Target, bacterioferritin from Neorickettsia: MTTFSSVERLNEALERELLAINQYFIHSKVLKDMGLLNLSEALRSRSIGEMHHADALLERIFSCKGNPKVCYKEMGTCPRSVEKIFEKDRDLELEAISSYRKSIAQFEQNEDFVSSALMRSLLQDEEKHLEWLEQQLSLIQSLGIQQYLVKHG

Starting binder, a minibinder of 91 residues: MSSSSSKEELKAILKFLMSLLDDKEEAFFAFLSQSSSSHGSSHDDDDDSDDDDDDDSDDDDADDRREAVAFIMFHFFFLLKAFLRQLLNQL

Bacterioferritins are iron-storage proteins. The sequence shown may be one domain of the protein. The binder occupies a groove between target helices, bordered by a loop. The floor is largely greasy, with Leu14, Leu18, Ile21, Phe25, Ile48, Met51, Leu58 and Phe62. Around it lie two charged patches: an acidic one at Asp55 and Glu59, and a basic one at Lys29, Lys32 and Arg44. The loop contributes Lys65 to Tyr72, including Pro68 and Val70.

Two binder helices cover this site. From the first, Phe29 and Leu32 reach the target's Met51, while Asp22 and Glu25 lie near its acidic patch. From the second, Phe71, Phe74 and Phe78 fill the groove, Asp64 and Glu67 pair with the basic patch, Lys81 pairs with the acidic patch, and His75 and Asn89 hydrogen-bond near the loop. The complexes are computer models, and every binding outcome below is a prediction drawn from them, not a measurement.

## Lysine 81 to arginine

The first mutant carries a single substitution on the binder's second helix, lysine 81 to arginine. Its predicted affinity increases, and it becomes the current lead. Lys81 forms salt bridges with the target's Asp55 and Glu59 and rests against Leu58; Arg81 does exactly the same. The contacts therefore do not explain the gain, though arginine's larger charged group may suit this acidic patch better.

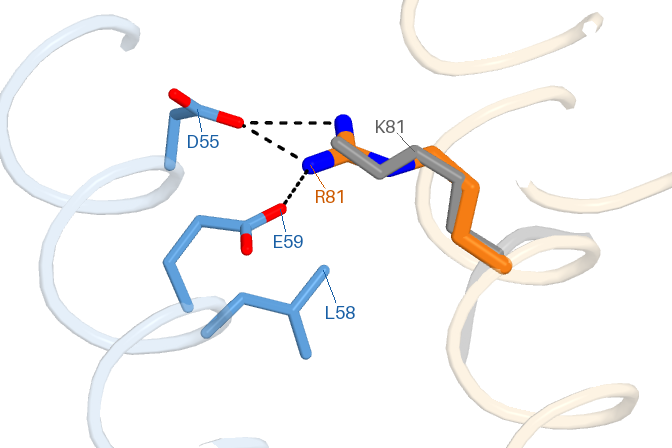
Close-up of lysine 81 to arginine, with the old side chain gray, the new one orange, and the target's Asp55, Leu58 and Glu59 blue. Here and below, any dashes link polar atoms that lie close in one sampled model; the text goes by what most predictions agree on, which may be fewer bonds.

## Histidine 39 to alanine

Here histidine 39, in the loop joining the binder's helices, becomes alanine. Predicted affinity is essentially unchanged, and the current lead stays in place. Neither side chain has a steady contact with the target, which probably accounts for the indifference.

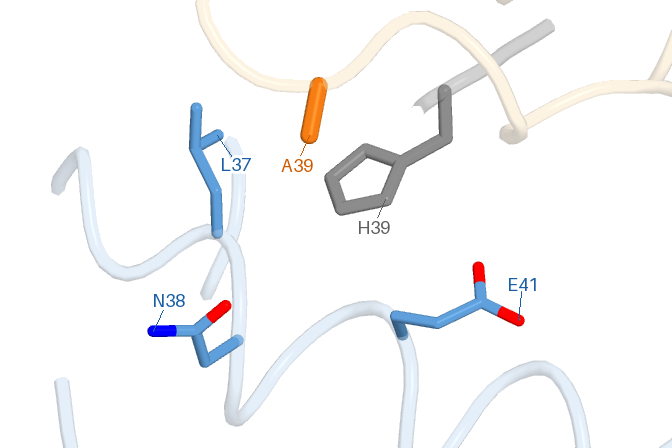
Close-up of histidine 39 to alanine, with the target's Leu37, Asn38 and Glu41.

## Phenylalanine 74 to valine

This substitution shortens a side chain in the middle of the second helix, phenylalanine 74 to valine. Predicted affinity decreases sharply, so the mutant is dropped. Phe74 sits against the target's Ile21 and Met51. With Val74 the model finds no placement it can trust, so the new contacts cannot be read. A plausible reason is that valine, smaller and not aromatic, fills too little of the greasy groove.

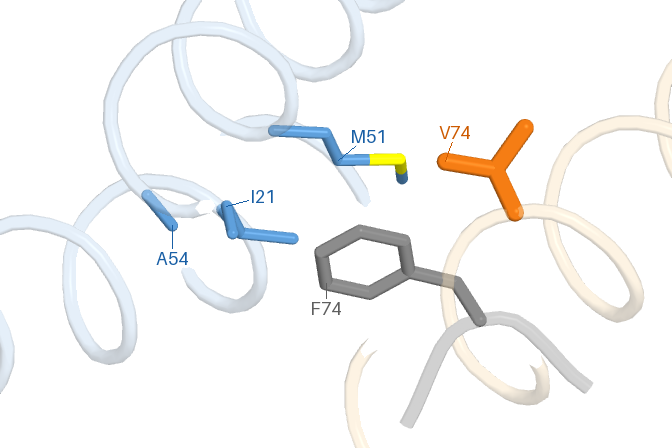
Close-up of phenylalanine 74 to valine, with the target's Ile21, Met51 and Ala54.

## Histidine 75 to arginine

One residue along, histidine 75 is replaced by arginine. Predicted affinity decreases, and the lead is retained. His75 hydrogen-bonds to the target's Asn22 and Tyr72 and lies against Tyr72. Arg75 still touches Tyr72, but the hydrogen bond there now comes from the binder's backbone, and the one to Asn22 is gone. Elsewhere, Met18 loses Phe62 and Asn89 loses its bond to Asn67. The bulkier, charged arginine seems a poorer fit for this polar spot.

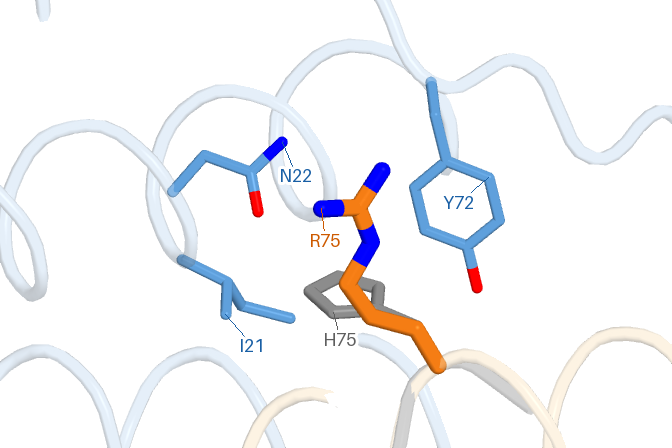
Close-up of histidine 75 to arginine, with the target's Ile21, Asn22 and Tyr72.

## Arginine 81 to tyrosine

Position 81 is revisited, this time with arginine 81 to tyrosine. The predicted affinity of this mutant decreases relative to the current lead, which is kept. Tyr81 holds on to Leu58 and hydrogen-bonds to Glu59, but both salt bridges, to Asp55 and Glu59, disappear. Around it, Arg85 picks up a salt bridge with Glu59, while Met18 loses Phe62 and Ala82 moves from Pro68 to Leu58. The likely cost is the positive charge, which neutral tyrosine cannot supply to an acidic patch.

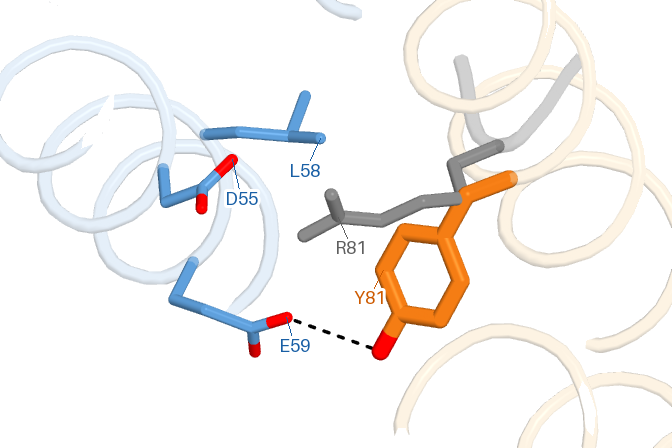
Close-up of arginine 81 to tyrosine, with the target's Asp55, Leu58 and Glu59.

## Aspartate 22 to arginine

On the first helix, aspartate 22 changes to arginine, reversing the charge. Predicted affinity increases, and this mutant becomes the current lead. Asp22 places a negative charge near the target's negative Glu59. Arg22 instead forms salt bridges with both Asp55 and Glu59 and lies along Glu59. Ser35 also gains a hydrogen bond to Arg44, and Asn89 one to the backbone of Lys65. Exchanging repulsion for attraction is the probable source of the improvement.

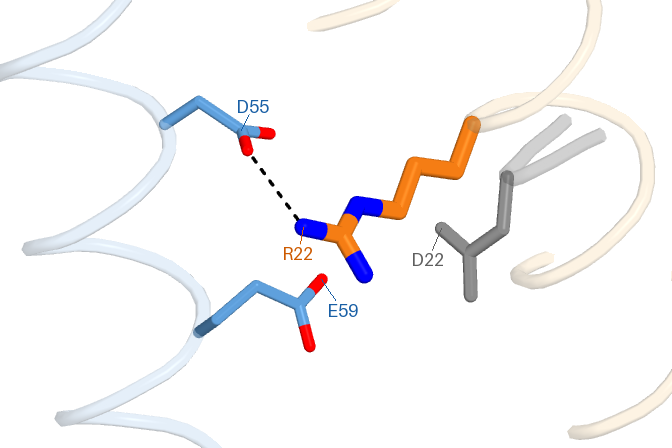
Close-up of aspartate 22 to arginine, with the target's Asp55 and Glu59.

## Serine 35 to arginine

The next mutant has serine 35, at the start of the binder's loop, changed to arginine. Predicted affinity hardly moves, and the lead stands. Ser35 hydrogen-bonds to the target's Arg44, whereas Arg35 brings a second positive charge close to it. An unfavorable pairing might be expected to cost something; that it does not suggests this contact carries little weight.

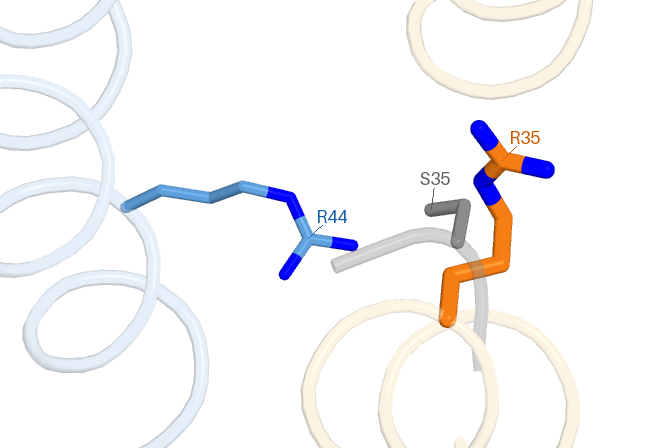
Close-up of serine 35 to arginine, with the target's Arg44.

## Histidine 39 to glutamine

The loop residue histidine 39 is substituted again, now by glutamine. Once more predicted affinity is about level with the lead, which is not replaced. His39 has no steady partner, and Gln39 makes only a marginal contact with the target's Glu41. Asn89 loses its hydrogen bond to the backbone of Lys65, with no visible penalty. This part of the loop probably lies too far out to matter much.

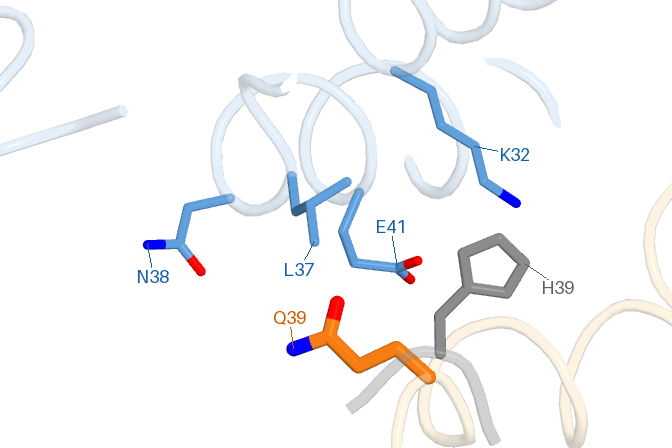
Close-up of histidine 39 to glutamine, with the target's Lys32, Leu37, Asn38 and Glu41.

## Phenylalanine 71 to glycine

In this mutant phenylalanine 71, on the second helix, becomes glycine. Predicted affinity decreases by a large margin, and the lead is unchanged. Phe71 lies against the target's Ile21, Asn22, Phe25 and Met51; Gly71 keeps no steady contact with any of them. New contacts from Ser36 to Glu41 and from His75 to Ile21 do not make up the difference, and the bonds of Ser35 to Arg44 and Asn89 to the Lys65 backbone vanish. Glycine has no side chain, so the likely cause is an unfilled hydrophobic space.

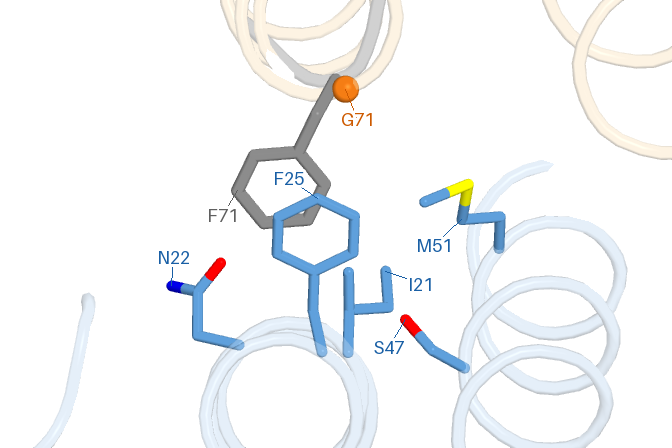
Close-up of phenylalanine 71 to glycine, with the target's Ile21, Asn22, Phe25, Ser47 and Met51.

## Arginine 22 to lysine

The substitution here is arginine 22 to lysine, which preserves the charge. Predicted affinity is much the same, so the lead remains. Lys22 keeps the salt bridges with the target's Asp55 and Glu59 but no longer lies along Glu59, while Arg81 gains contact with Phe62. Positive charge appears to matter more here than which residue carries it.

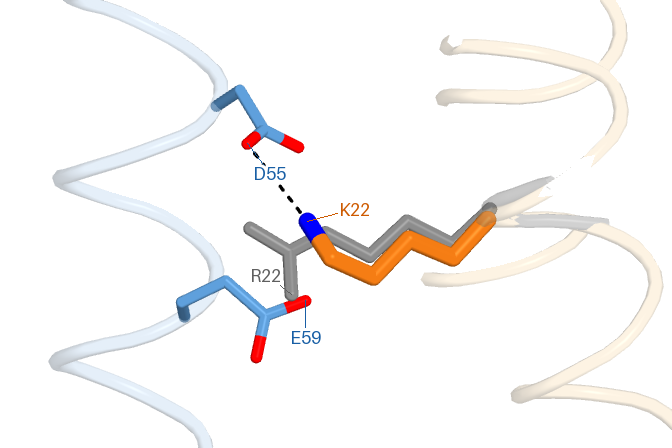
Close-up of arginine 22 to lysine, with the target's Asp55 and Glu59.

## Phenylalanine 74 to tryptophan

Position 74 now receives a larger aromatic ring, phenylalanine 74 to tryptophan. Predicted affinity increases, making this mutant the current lead. Trp74 touches the same target residues as Phe74, Ile21 and Met51. Nearby, Phe29 adds Ile48 and Arg81 exchanges Leu58 for Phe62, while Asn89 loses the Lys65 backbone. The contacts at position 74 do not themselves account for the gain, but tryptophan's broader greasy surface may cover this part of the groove better.

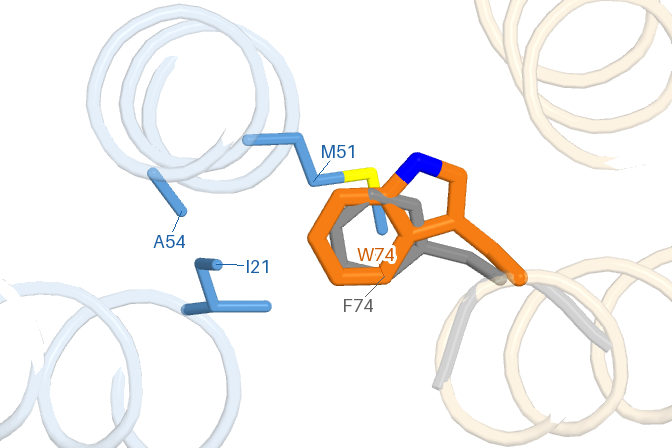
Close-up of phenylalanine 74 to tryptophan, with the target's Ile21, Met51 and Ala54.

## Phenylalanine 78 to tryptophan

The same exchange is made one helical turn further on, phenylalanine 78 to tryptophan. This time predicted affinity decreases steeply, and the lead is kept. Phe78 reaches the target's Leu14, Leu18, Ala54, Leu58 and Val70; Trp78 keeps all but Val70. Contacts also thin out elsewhere: Met18 loses Phe62, Arg22 no longer lies along Glu59, and Leu32 loses Ile48, against one new backbone hydrogen bond from Gln34 to Arg44. The pocket may be too snug for the larger ring.

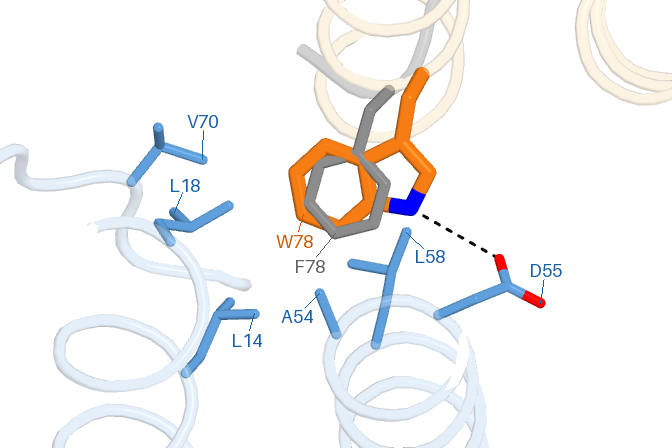
Close-up of phenylalanine 78 to tryptophan, with the target's Leu14, Leu18, Ala54, Asp55, Leu58 and Val70.

## Aspartate 60 to asparagine

Aspartate 60, near the start of the second helix, becomes asparagine, removing a negative charge. Predicted affinity stays about where it was, and so does the lead. Neither residue has a steady contact with the target, so the lost charge probably has nothing nearby to act on.

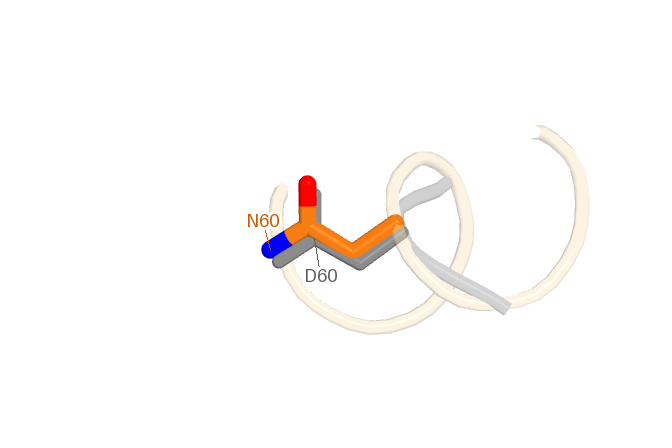
Close-up of aspartate 60 to asparagine, where no target residue is close enough to be drawn.

## Arginine 22 to glutamate

At position 22, arginine gives way to glutamate. Predicted affinity decreases, and the mutant is set aside. The salt bridges from Arg22 to the target's Asp55 and Glu59 are lost, and Glu22 sits close to Glu59 with the same charge. Phe29 also loses Ile48, and Arg81 loses Phe62. Repulsion between like charges is the likely reason.

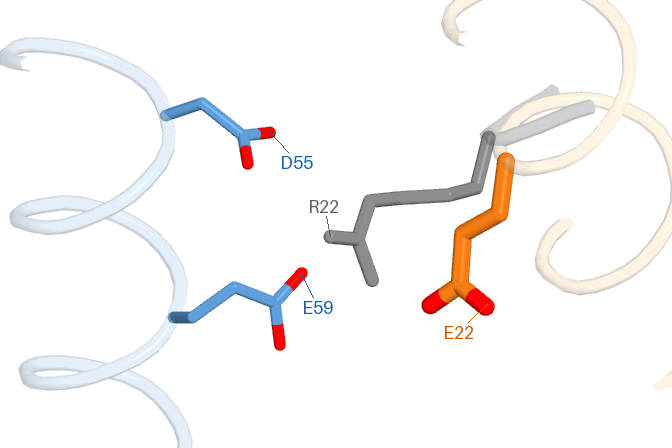
Close-up of arginine 22 to glutamate, with the target's Asp55 and Glu59.

## Arginine 85 to leucine

Near the end of the second helix, arginine 85 is changed to leucine. Predicted affinity decreases, leaving the lead as it was. Arg85 lies against the target's Phe62 and Pro68, but Leu85 reaches only Phe62. Phe78 also loses Val70, and Arg81 loses Phe62. Leucine is greasy but shorter, and probably cannot cover the same surface.

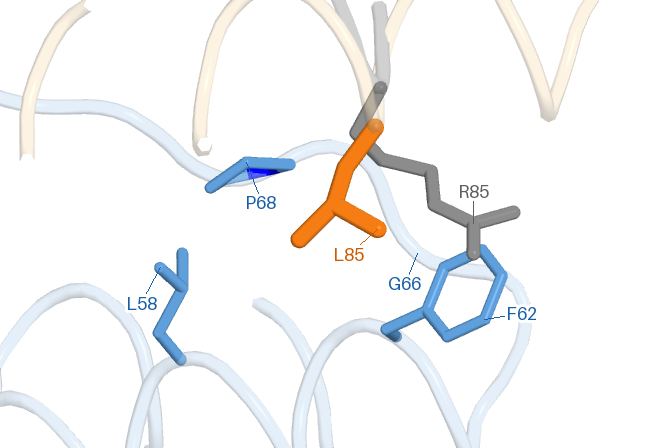
Close-up of arginine 85 to leucine, with the target's Leu58, Phe62, Gly66 and Pro68.

## Alanine 68 to phenylalanine

This mutant enlarges a small residue on the second helix, alanine 68 to phenylalanine. Predicted affinity is practically unaltered, and the lead is not displaced. Ala68 has no steady contact, whereas Phe68 settles against the target's Phe25. The added contact brings no predicted benefit, perhaps because it lies at the margin of the site.

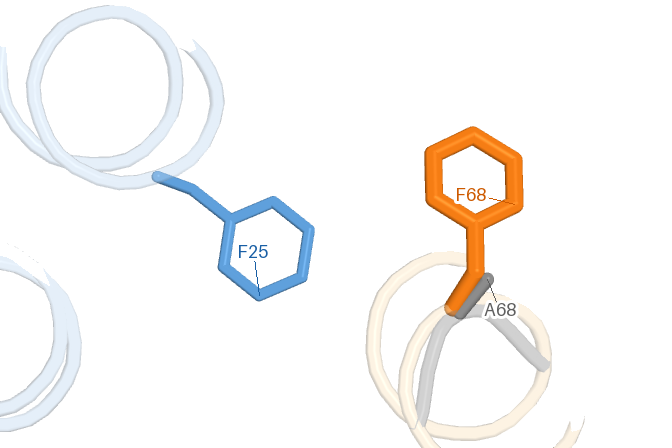
Close-up of alanine 68 to phenylalanine, with the target's Phe25.

## The final design

The best design overall is the mutant that introduced Trp74. It differs from the starting binder by three substitutions: aspartate 22 to arginine, phenylalanine 74 to tryptophan and lysine 81 to arginine. Its predicted affinity is far higher than that of the start, and its modeled interface is confident.

Final binder: MSSSSSKEELKAILKFLMSLLRDKEEAFFAFLSQSSSSHGSSHDDDDDSDDDDDDDSDDDDADDRREAVAFIMWHFFFLLRAFLRQLLNQL

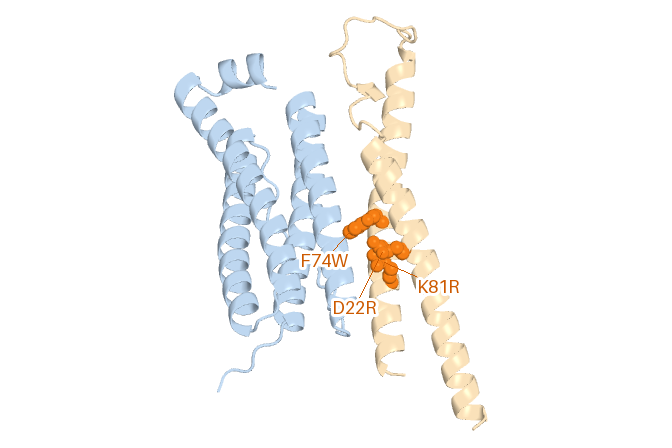
The whole final complex, with the target pale blue, the binder pale orange, and the side chains that differ from the start shown as orange spheres.

## What this target wants from a binder

The predictions favor a second helix whose aromatic residues fill the greasy groove, each matched in size to its place. Position 74 favors tryptophan over phenylalanine and tolerates valine badly. Position 78 favors phenylalanine over tryptophan, so a bigger ring is not always better. Position 71 needs a substantial side chain; phenylalanine serves well, but only glycine has been compared with it.

Beside the groove, the target's Asp55 and Glu59 call for positive charge. At position 22, arginine and lysine are predicted to do about equally well, and both acidic residues tried there do worse. At position 81, arginine is favored over both lysine and tyrosine. Glu25 still lies near Asp55 with a like charge, and its replacement is untested. Toward the loop, histidine suits position 75 better than arginine, and arginine suits position 85 better than leucine, although contacts shift elsewhere in both comparisons. Asp64 and Glu67 pair with the target's basic patch and look worth keeping, though neither has been varied.

Positions 35, 39, 60 and 68 accept the changes tried with little predicted effect. What the predictions advise against is negative charge facing Asp55 and Glu59, lost bulk at positions 71 and 74, and extra bulk at position 78.